The target is the intracellular proteinase inhibitor BsuPI domain-containing protein from Paenibacillus: MPKYTHANSANEGTFTPFLITDKEVVLTSVIAMHVSPGNRIILQMEVGWEKPMNWDMGEIEIVLRKDAPDGPVVYWTLESCFVSAHTIVEQVEIGENPVHVYYLSVLSSEHRAIIVGPYLLKCTVME

The starting antibody Fv, numbered sequentially along each chain, is: VH: QVQLVQSGSELKKPGASVKVSCKASGYTFTSSDMNWVRQAPGQGLEWMGWIDTDTGEPTYAQGFTGRFVFSLDTSVSTAYLQISSLKAEDTAVYYCARDKPGISRKLGRRPAMDVWGQGTTVTVSS VL: DIQMTQSPSTLSASVGDRVTITCRASQSINSYLAWYQQKPGKAPKLLIYKASNLESGVPSRFSGSGSGTEFTLTISSLQPDDFATYYCQQDFSSILTFGQGTKLEIK

Co-folded model of the target and the binder:
Amino acid sequence: MPKYTHANSANEGTFTPFLITDKEVVLTSVIAMHVSPGNRIILQMEVGWEKPMNWDMGEIEIVLRKDAPDGPVVYWTLESCFVSAHTIVEQVEIGENPVHVYYLSVLSSEHRAIIVGPYLLKCTVME
Amino acid sequence: QVQLVQSGSELKKPGASVKVSCKASGYTFTSSDMNWVRQAPGQGLEWMGWIDTDTGEPTYAQGFTGRFVFSLDTSVSTAYLQISSLKAEDTAVYYCARDKPGISRKLGRRPAMDVWGQGTTVTVSS
Amino acid sequence: DIQMTQSPSTLSASVGDRVTITCRASQSINSYLAWYQQKPGKAPKLLIYKASNLESGVPSRFSGSGSGTEFTLTISSLQPDDFATYYCQQDFSSILTFGQGTKLEIK
């Protein structure tokens, strides 16, 4: 049963689309509160992105970090797209402390992704 | 343009040694680790191991822990495979191949070998 | 080591056919699987990484799917240029392993 939820998002059109590089960029973060040790924390991630015109395939890495923007990586994926994609992924974490912060970040080693939105990070703490 | 260019084919006698070079260009050499892959005539691909291009530490697959040595010269962006005490069964094409760059390297993940050298044929015959 | 088993070993097909090649792992490798194409006398070429992601420069008729222990490479409409041997490779373990290969012959 969910005991706490927090989400942050940005809809398409609410920010200027931007090219990402080999330097990791934090899109957003969430705070998981009211956590008891052993509680499951469900992290839902969404990233809307597209390829730059000078590439035939886009490529993005999506990263979830724990407790600090440069903290331990608890989720990673590497994705491609022909034109654009709305990548939706999920991670389950086990609570240790009463509060945990999670950071959704992105990068593209060969500059093959433009963040266009929407993007979302949502945590749900389960009893 | 990302490219790996290997040294030319070698004809050797049993007991000799060979050193195959793999020169990288078009990217930061130490940002991607280097693999070595063997293909005997008419056979499939066989992963021999890899070398960490930042630390120089090699890892060898089982069966390649003796006569096979991986090394680097980062000043010329070059990886090397040395095979000592050559045997006829070492006759093969040897490829170098880099791992895809990205944060996966820091996570101990190696998602694919995206760029390959053209291969170096080593022929060992008496 | 994680064994990778491909099927079939040899496949004959005509131009325009839909072709499917299967790769099975001896244990779960999640989605850490790559597909390579190799033509005679040439180095292997990366087609698909992380099970389903198409590499730059690879025609869109190629696709990959699967997770866990069972994976497929599909060519939706076979072209003459697709005559080659195809290899899967797991990158879940620190010790990488290839499948034995599938030779695709064009009739």

Every structure and effect on binding described here comes from computation, not experiment.

Claim: light-chain p.Tyr49Arg/p.Glu55Leu/p.Ser56Gln improves on the starting design, our first baseline. Agree or disagree?

Disagree; it is predicted to bind far worse. In the baseline, framework Tyr49 hydrogen-bonds to target Glu59 and rests against target Leu78, while CDR-L2 Ser56 touches target Trp55 and hydrogen-bonds to target Asp56. The variant has no reliable pose. Disturbing these contacts may outweigh any relief of repulsion between light-chain Glu55 and target Glu59.

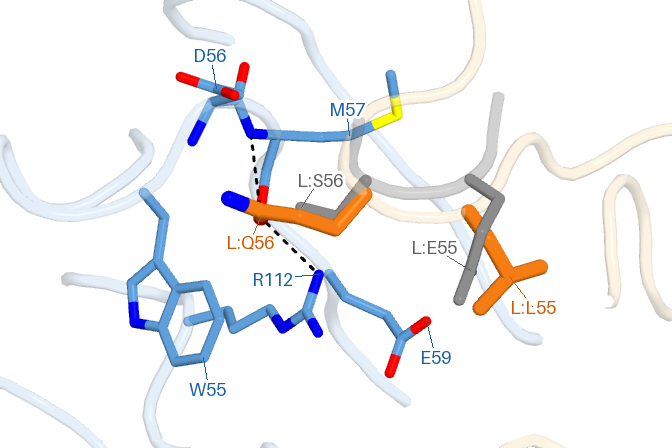
Light-chain p.Glu55Leu/p.Ser56Gln near target Trp55, Asp56 and Glu59, with old side chains gray, new ones orange and target residues blue. Only one of the repeated predictions is pictured each time, with dashes for its possible hydrogen bonds; the text follows the consensus of the predictions, so the two can differ.

How would you summarise the binding consequence of heavy-chain p.Asp54Glu/p.Asp99Thr/p.Pro111Ile?

Enhanced predicted binding, making this the new baseline. In CDR-H3, Pro111 touches target Leu78, whereas Ile111 also reaches target Trp76. Heavy-chain positions 54 and 99 make no lasting contact before or after. Broader hydrophobic packing is a plausible cause, though this step does not isolate it.

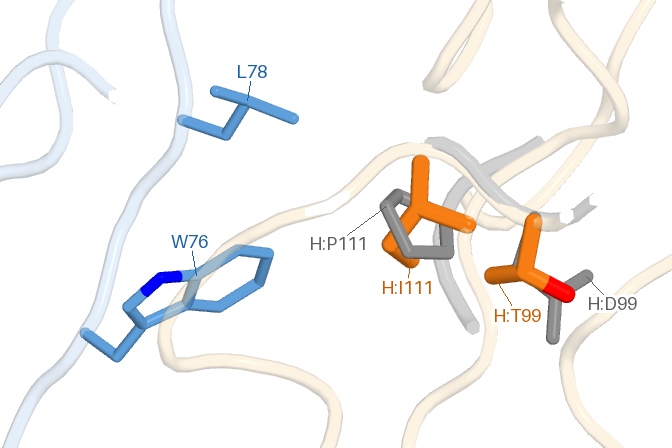
Heavy-chain p.Asp99Thr/p.Pro111Ile with target Trp76 and Leu78.

Could heavy-chain p.Ser104Ala with light-chain p.Asp91Leu cost the binder some of its grip?

No, the modelled grip tightens, and both mutations are kept. Heavy-chain Ala104 lies against target Trp76 as serine did, and its methyl group may suit the ring better. Light-chain position 91, in CDR-L3, has no steady contact either way. Elsewhere, heavy-chain Lys100 gains a salt bridge to target Glu110 and light-chain Glu55 no longer crowds target Glu59, although heavy-chain Ile111 leaves target Trp76 and light-chain Lys50 loses its hydrogen bond to target Thr77. The benefit may therefore be partly indirect.

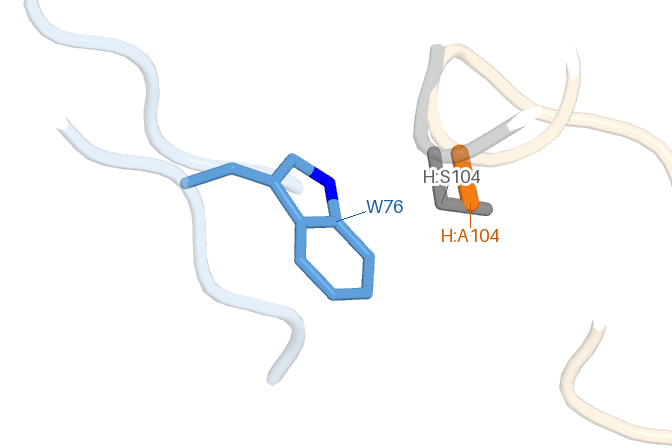
Heavy-chain p.Ser104Ala beside target Trp76.

Claim: heavy-chain p.Lys100Arg with light-chain p.Glu55Gln makes a better binder than the baseline. Agree or disagree?

Disagree; computed binding is worse, so the baseline stands. Heavy-chain Lys100 forms salt bridges with target Glu59 and Glu110; arginine keeps only the first, adding a hydrogen bond to target Ser109. Neutral light-chain Gln55 gives up a salt bridge to target Arg112, and heavy-chain Ile103 loses its backbone hydrogen bond to target Glu61. The losses seem to outweigh the gains.

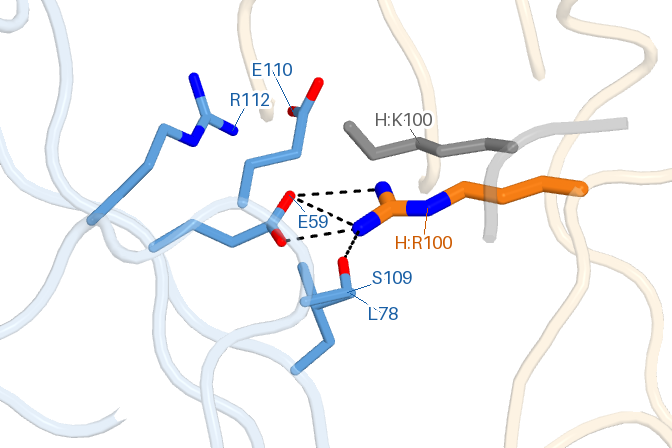
Heavy-chain p.Lys100Arg among target Glu59, Ser109, Glu110 and Arg112.

What is the binding consequence of heavy-chain p.Leu107Ala/p.Arg109Gln with light-chain p.Tyr32Met?

Greatly reduced predicted binding, and the mutations are dropped. Heavy-chain Leu107 covers target Val73 and Trp76, which the shorter alanine fails to reach. Heavy-chain Gln109 preserves arginine's contact with that tryptophan, but light-chain Met32 loses tyrosine's glancing touch. Uncovering this hydrophobic patch probably contributes.

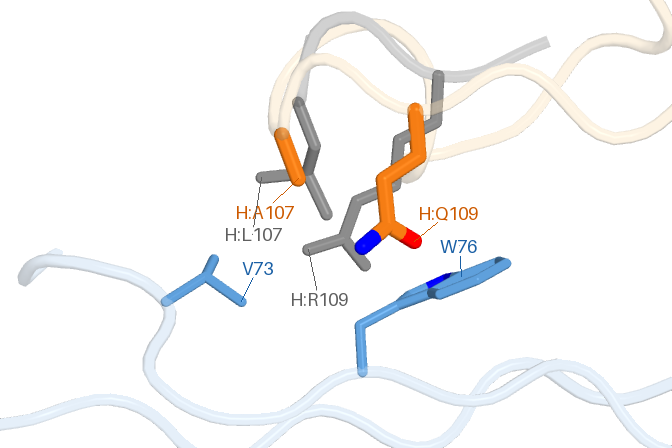
Heavy-chain p.Leu107Ala/p.Arg109Gln with target Val73 and Trp76.

Could light-chain p.Glu55Lys/p.Ser56Arg weaken the binder's hold?

Yes, the predicted hold loosens sharply, and the baseline stays. No dependable pose emerges, but the old contacts suggest why. Lysine puts a positive charge where light-chain Glu55 pairs with target Arg112, and arginine may be too bulky for serine's place against target Trp55 and Asp56.

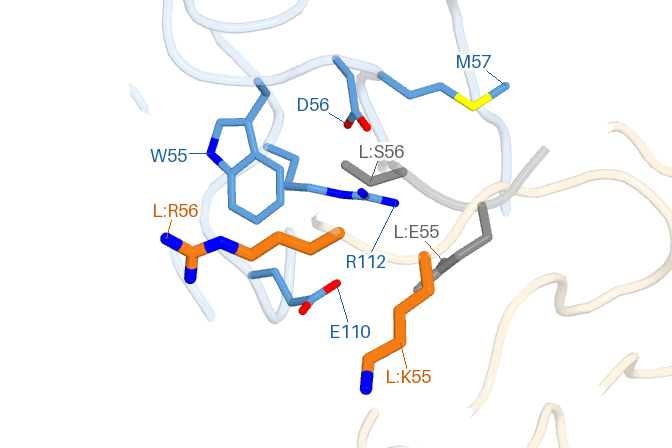
Light-chain p.Glu55Lys/p.Ser56Arg near target Trp55, Asp56 and Arg112.

Claim: heavy-chain p.Lys106Glu with light-chain p.Asn30Asp outperforms the baseline. Agree or disagree?

Agree, it is predicted to bind better and becomes the baseline. Heavy-chain Lys106 has no steady partner, whereas Glu106 forms a salt bridge with target Arg65. Light-chain position 30, in CDR-L1, stays out of steady contact, and heavy-chain Arg109 slips off target Trp76. The new charge pair is the likeliest explanation, though neither mutation is tested alone.

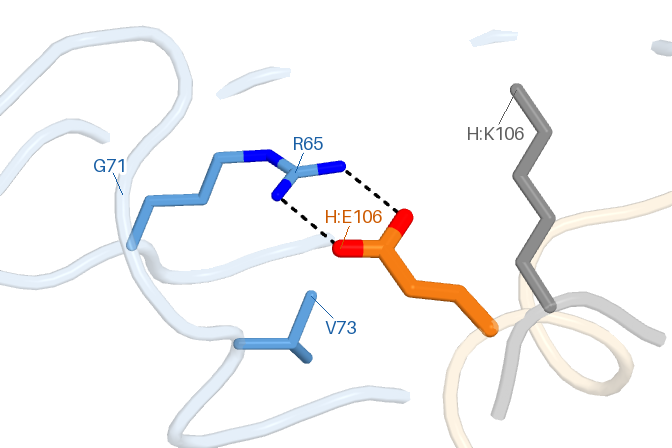
Heavy-chain p.Lys106Glu with target Arg65 and Val73.

How would you sum up the effect of heavy-chain p.Arg98Tyr/p.Gly102Thr/p.Ile103Lys?

Enhanced computed binding, and all three CDR-H3 mutations join the baseline. Gly102 only grazes target Glu61 and Ser109, while threonine settles against target Glu61 and Trp76. Lys103 retains isoleucine's backbone hydrogen bond to target Glu61 and its packing against target Val63 and Leu107, though not Trp76. It adds a salt bridge to target Glu24, despite lying near positive target Arg65. Tyr98 loses arginine's faint contact with target Glu110. Threonine's added packing and lysine's combination of hydrocarbon stem and charged tip may both help.

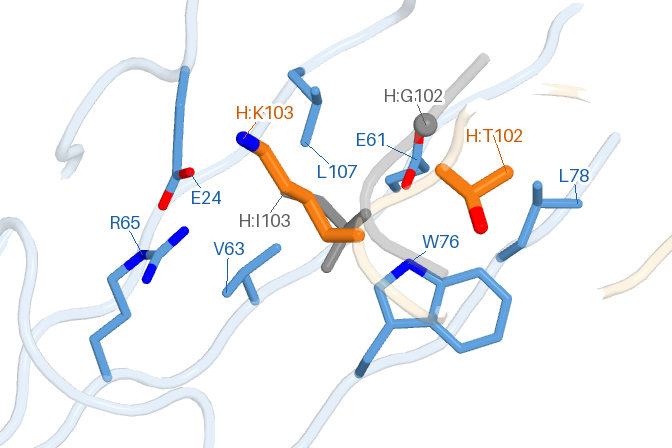
Heavy-chain p.Gly102Thr/p.Ile103Lys among target Glu24, Glu61, Val63, Trp76 and Leu107.

Could heavy-chain p.Leu107Ile with light-chain p.Tyr32Arg/p.Tyr49Arg cost some grip?

Yes, the modelled grip loosens greatly, and this step is discarded. In the baseline, heavy-chain Leu107 meets target Val73, light-chain Tyr32 meets target Trp76, and light-chain Tyr49 meets target Glu59 and Leu78. The variant cannot be placed with confidence, but flexible, charged arginines may be poor substitutes for the aromatic rings.

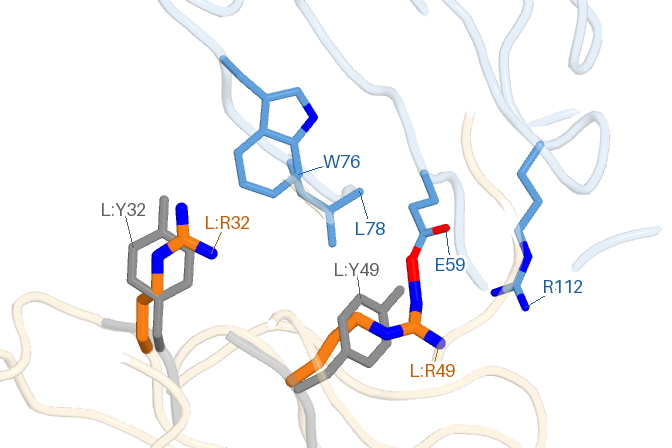
Light-chain p.Tyr32Arg/p.Tyr49Arg with target Glu59, Trp76 and Leu78.

Claim: heavy-chain p.Lys103Tyr/p.Glu106Trp with light-chain p.Lys50Tyr binds better than the baseline. Agree or disagree?

Disagree; predicted binding is far worse, and nothing is kept. Aromatic residues cannot reproduce the salt bridges from heavy-chain Lys103 and Glu106 to target Glu24 and Arg65, which may explain the decline. Light-chain Lys50 leans on target Trp76; without a trustworthy pose, tyrosine's effect there is unknown.

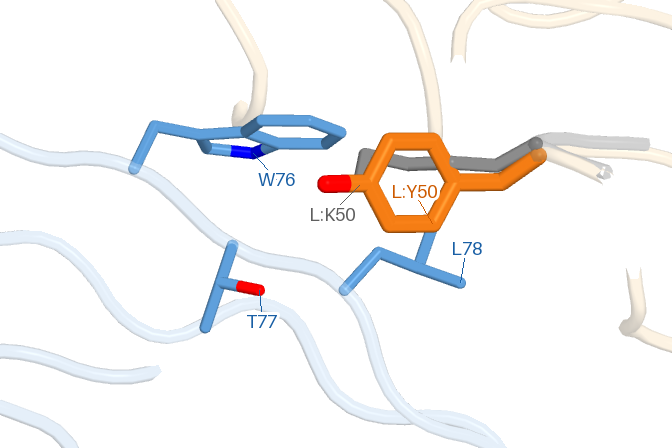
Light-chain p.Lys50Tyr laid onto the baseline pose, with target Trp76, Thr77 and Leu78.

What does heavy-chain p.Ser104 restored by p.Ala104Ser, together with light-chain p.Ile29Val, mean for binding?

Greatly reduced predicted binding, leaving the baseline unchanged. Heavy-chain Ala104 touches target Trp76, light-chain Ile29 has no steady target contact, and the variant's pose is uncertain. Serine sits against the same tryptophan in the starting design, so the contacts do not explain so large a fall.

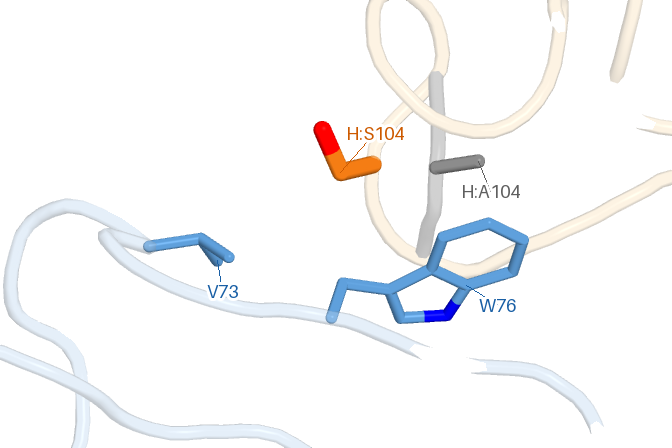
Heavy-chain p.Ala104Ser near target Val73 and Trp76.

Could heavy-chain p.Ala104Asp/p.Glu106Tyr loosen the binder's grip?

Yes, the expected grip is much weaker, and both mutations are set aside. No convincing pose is found. Aspartate would press a charge against target Trp76 where alanine fits, and tyrosine would forfeit glutamate's salt bridge to target Arg65. Either could be costly.

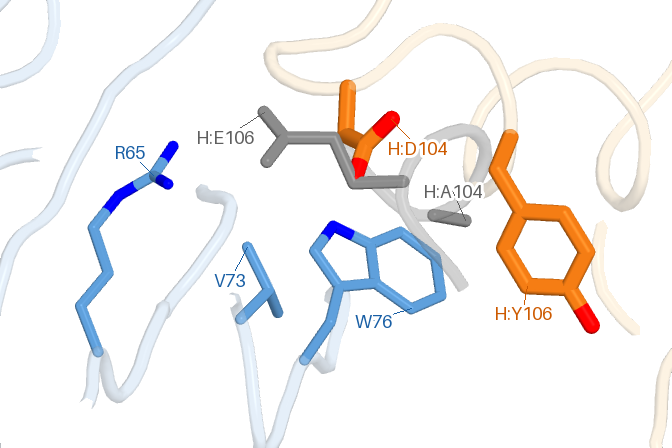
Heavy-chain p.Ala104Asp/p.Glu106Tyr laid onto the baseline pose, with target Arg65, Val73 and Trp76.

Claim: heavy-chain p.Thr102Val with light-chain p.Tyr49His/p.Asn53Arg beats the baseline. Agree or disagree?

Disagree; computed binding is far worse, so the baseline holds. Light-chain Asn53 touches target Leu78 and hydrogen-bonds to target Ser80, including its backbone, an arrangement a long arginine may not match. Histidine may miss tyrosine's hydrogen bond to target Glu59, and valine removes a hydroxyl near target Glu61. With the variant's placement unresolved, these remain inferences.

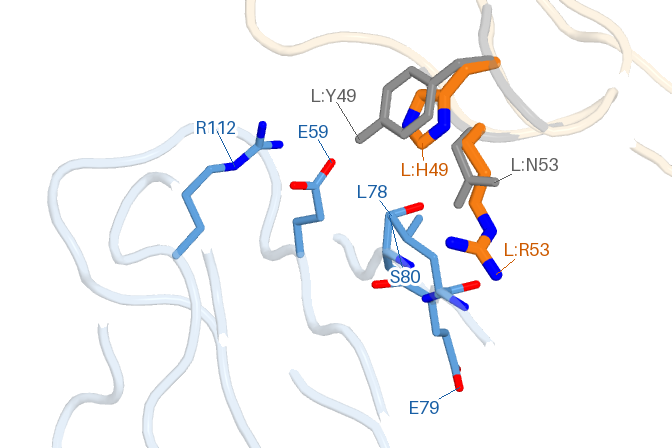
Light-chain p.Tyr49His/p.Asn53Arg laid onto the baseline pose, with target Glu59, Leu78 and Ser80.

How would you summarise the effect of heavy-chain p.Glu106Arg with light-chain p.Tyr49Trp?

Greatly reduced predicted binding, and neither mutation is retained. The model offers no secure pose. Arginine would turn glutamate's attraction to target Arg65 into repulsion, while tryptophan is bulkier than tyrosine and lacks its hydroxyl for bonding to target Glu59. Their separate effects are unknown.

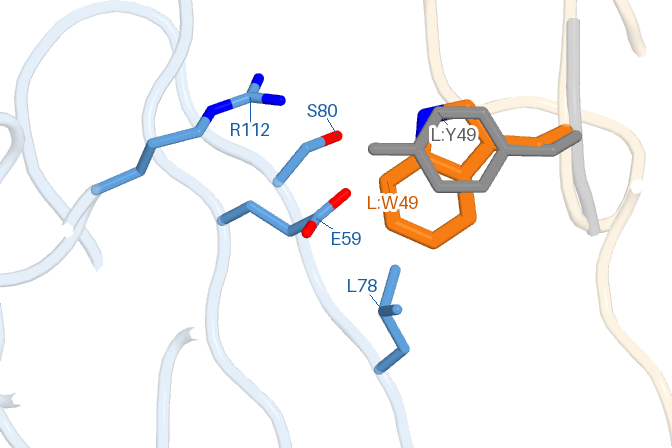
Light-chain p.Tyr49Trp laid onto the baseline pose, with target Glu59 and Leu78.

The best design overall, predicted to bind far better than the start, carries heavy-chain p.Asp54Glu/p.Arg98Tyr/p.Asp99Thr/p.Gly102Thr/p.Ile103Lys/p.Ser104Ala/p.Lys106Glu/p.Pro111Ile and light-chain p.Asn30Asp/p.Asp91Leu: VH: QVQLVQSGSELKKPGASVKVSCKASGYTFTSSDMNWVRQAPGQGLEWMGWIDTETGEPTYAQGFTGRFVFSLDTSVSTAYLQISSLKAEDTAVYYCAYTKPTKARELGRRIAMDVWGQGTTVTVSS VL: DIQMTQSPSTLSASVGDRVTITCRASQSIDSYLAWYQQKPGKAPKLLIYKASNLESGVPSRFSGSGSGTEFTLTISSLQPDDFATYYCQQLFSSILTFGQGTKLEIK

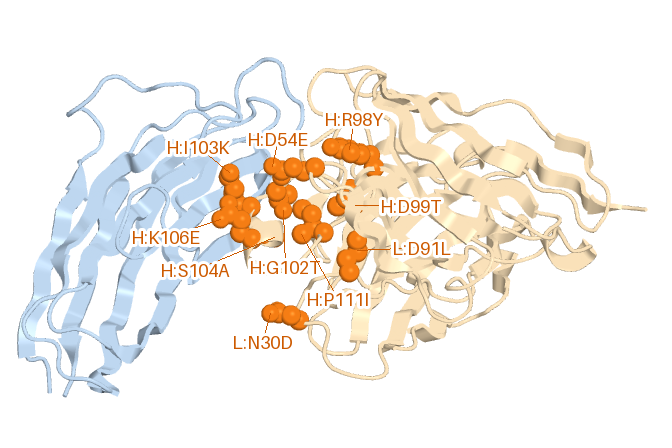
The final complex, with the target pale blue, the binder pale orange and side chains that differ from the start as orange spheres.

For this target, the predictions favor close packing around its Trp76, supported by matched charges. On the heavy chain, that means compact Thr102 and Ala104 and hydrophobic Ile111 against the tryptophan, with Leu107 covering target Val73. The favored heavy-chain charges are lysine at 100 for target Glu59 and Glu110, lysine at 103 for target Glu24, and glutamate at 106 for target Arg65.

On the light chain, they favor Tyr32 and Lys50 against target Trp76, Tyr49 between target Glu59 and Leu78, and small, polar Asn53 and Ser56 bonding to target Ser80 and Asp56. They disfavor variants that replace light-chain Tyr49, enlarge those small polar residues, shorten heavy-chain Leu107, add polarity at heavy-chain position 104 or break the heavy-chain salt bridges. Because every step combines mutations, each single-position preference remains an inference.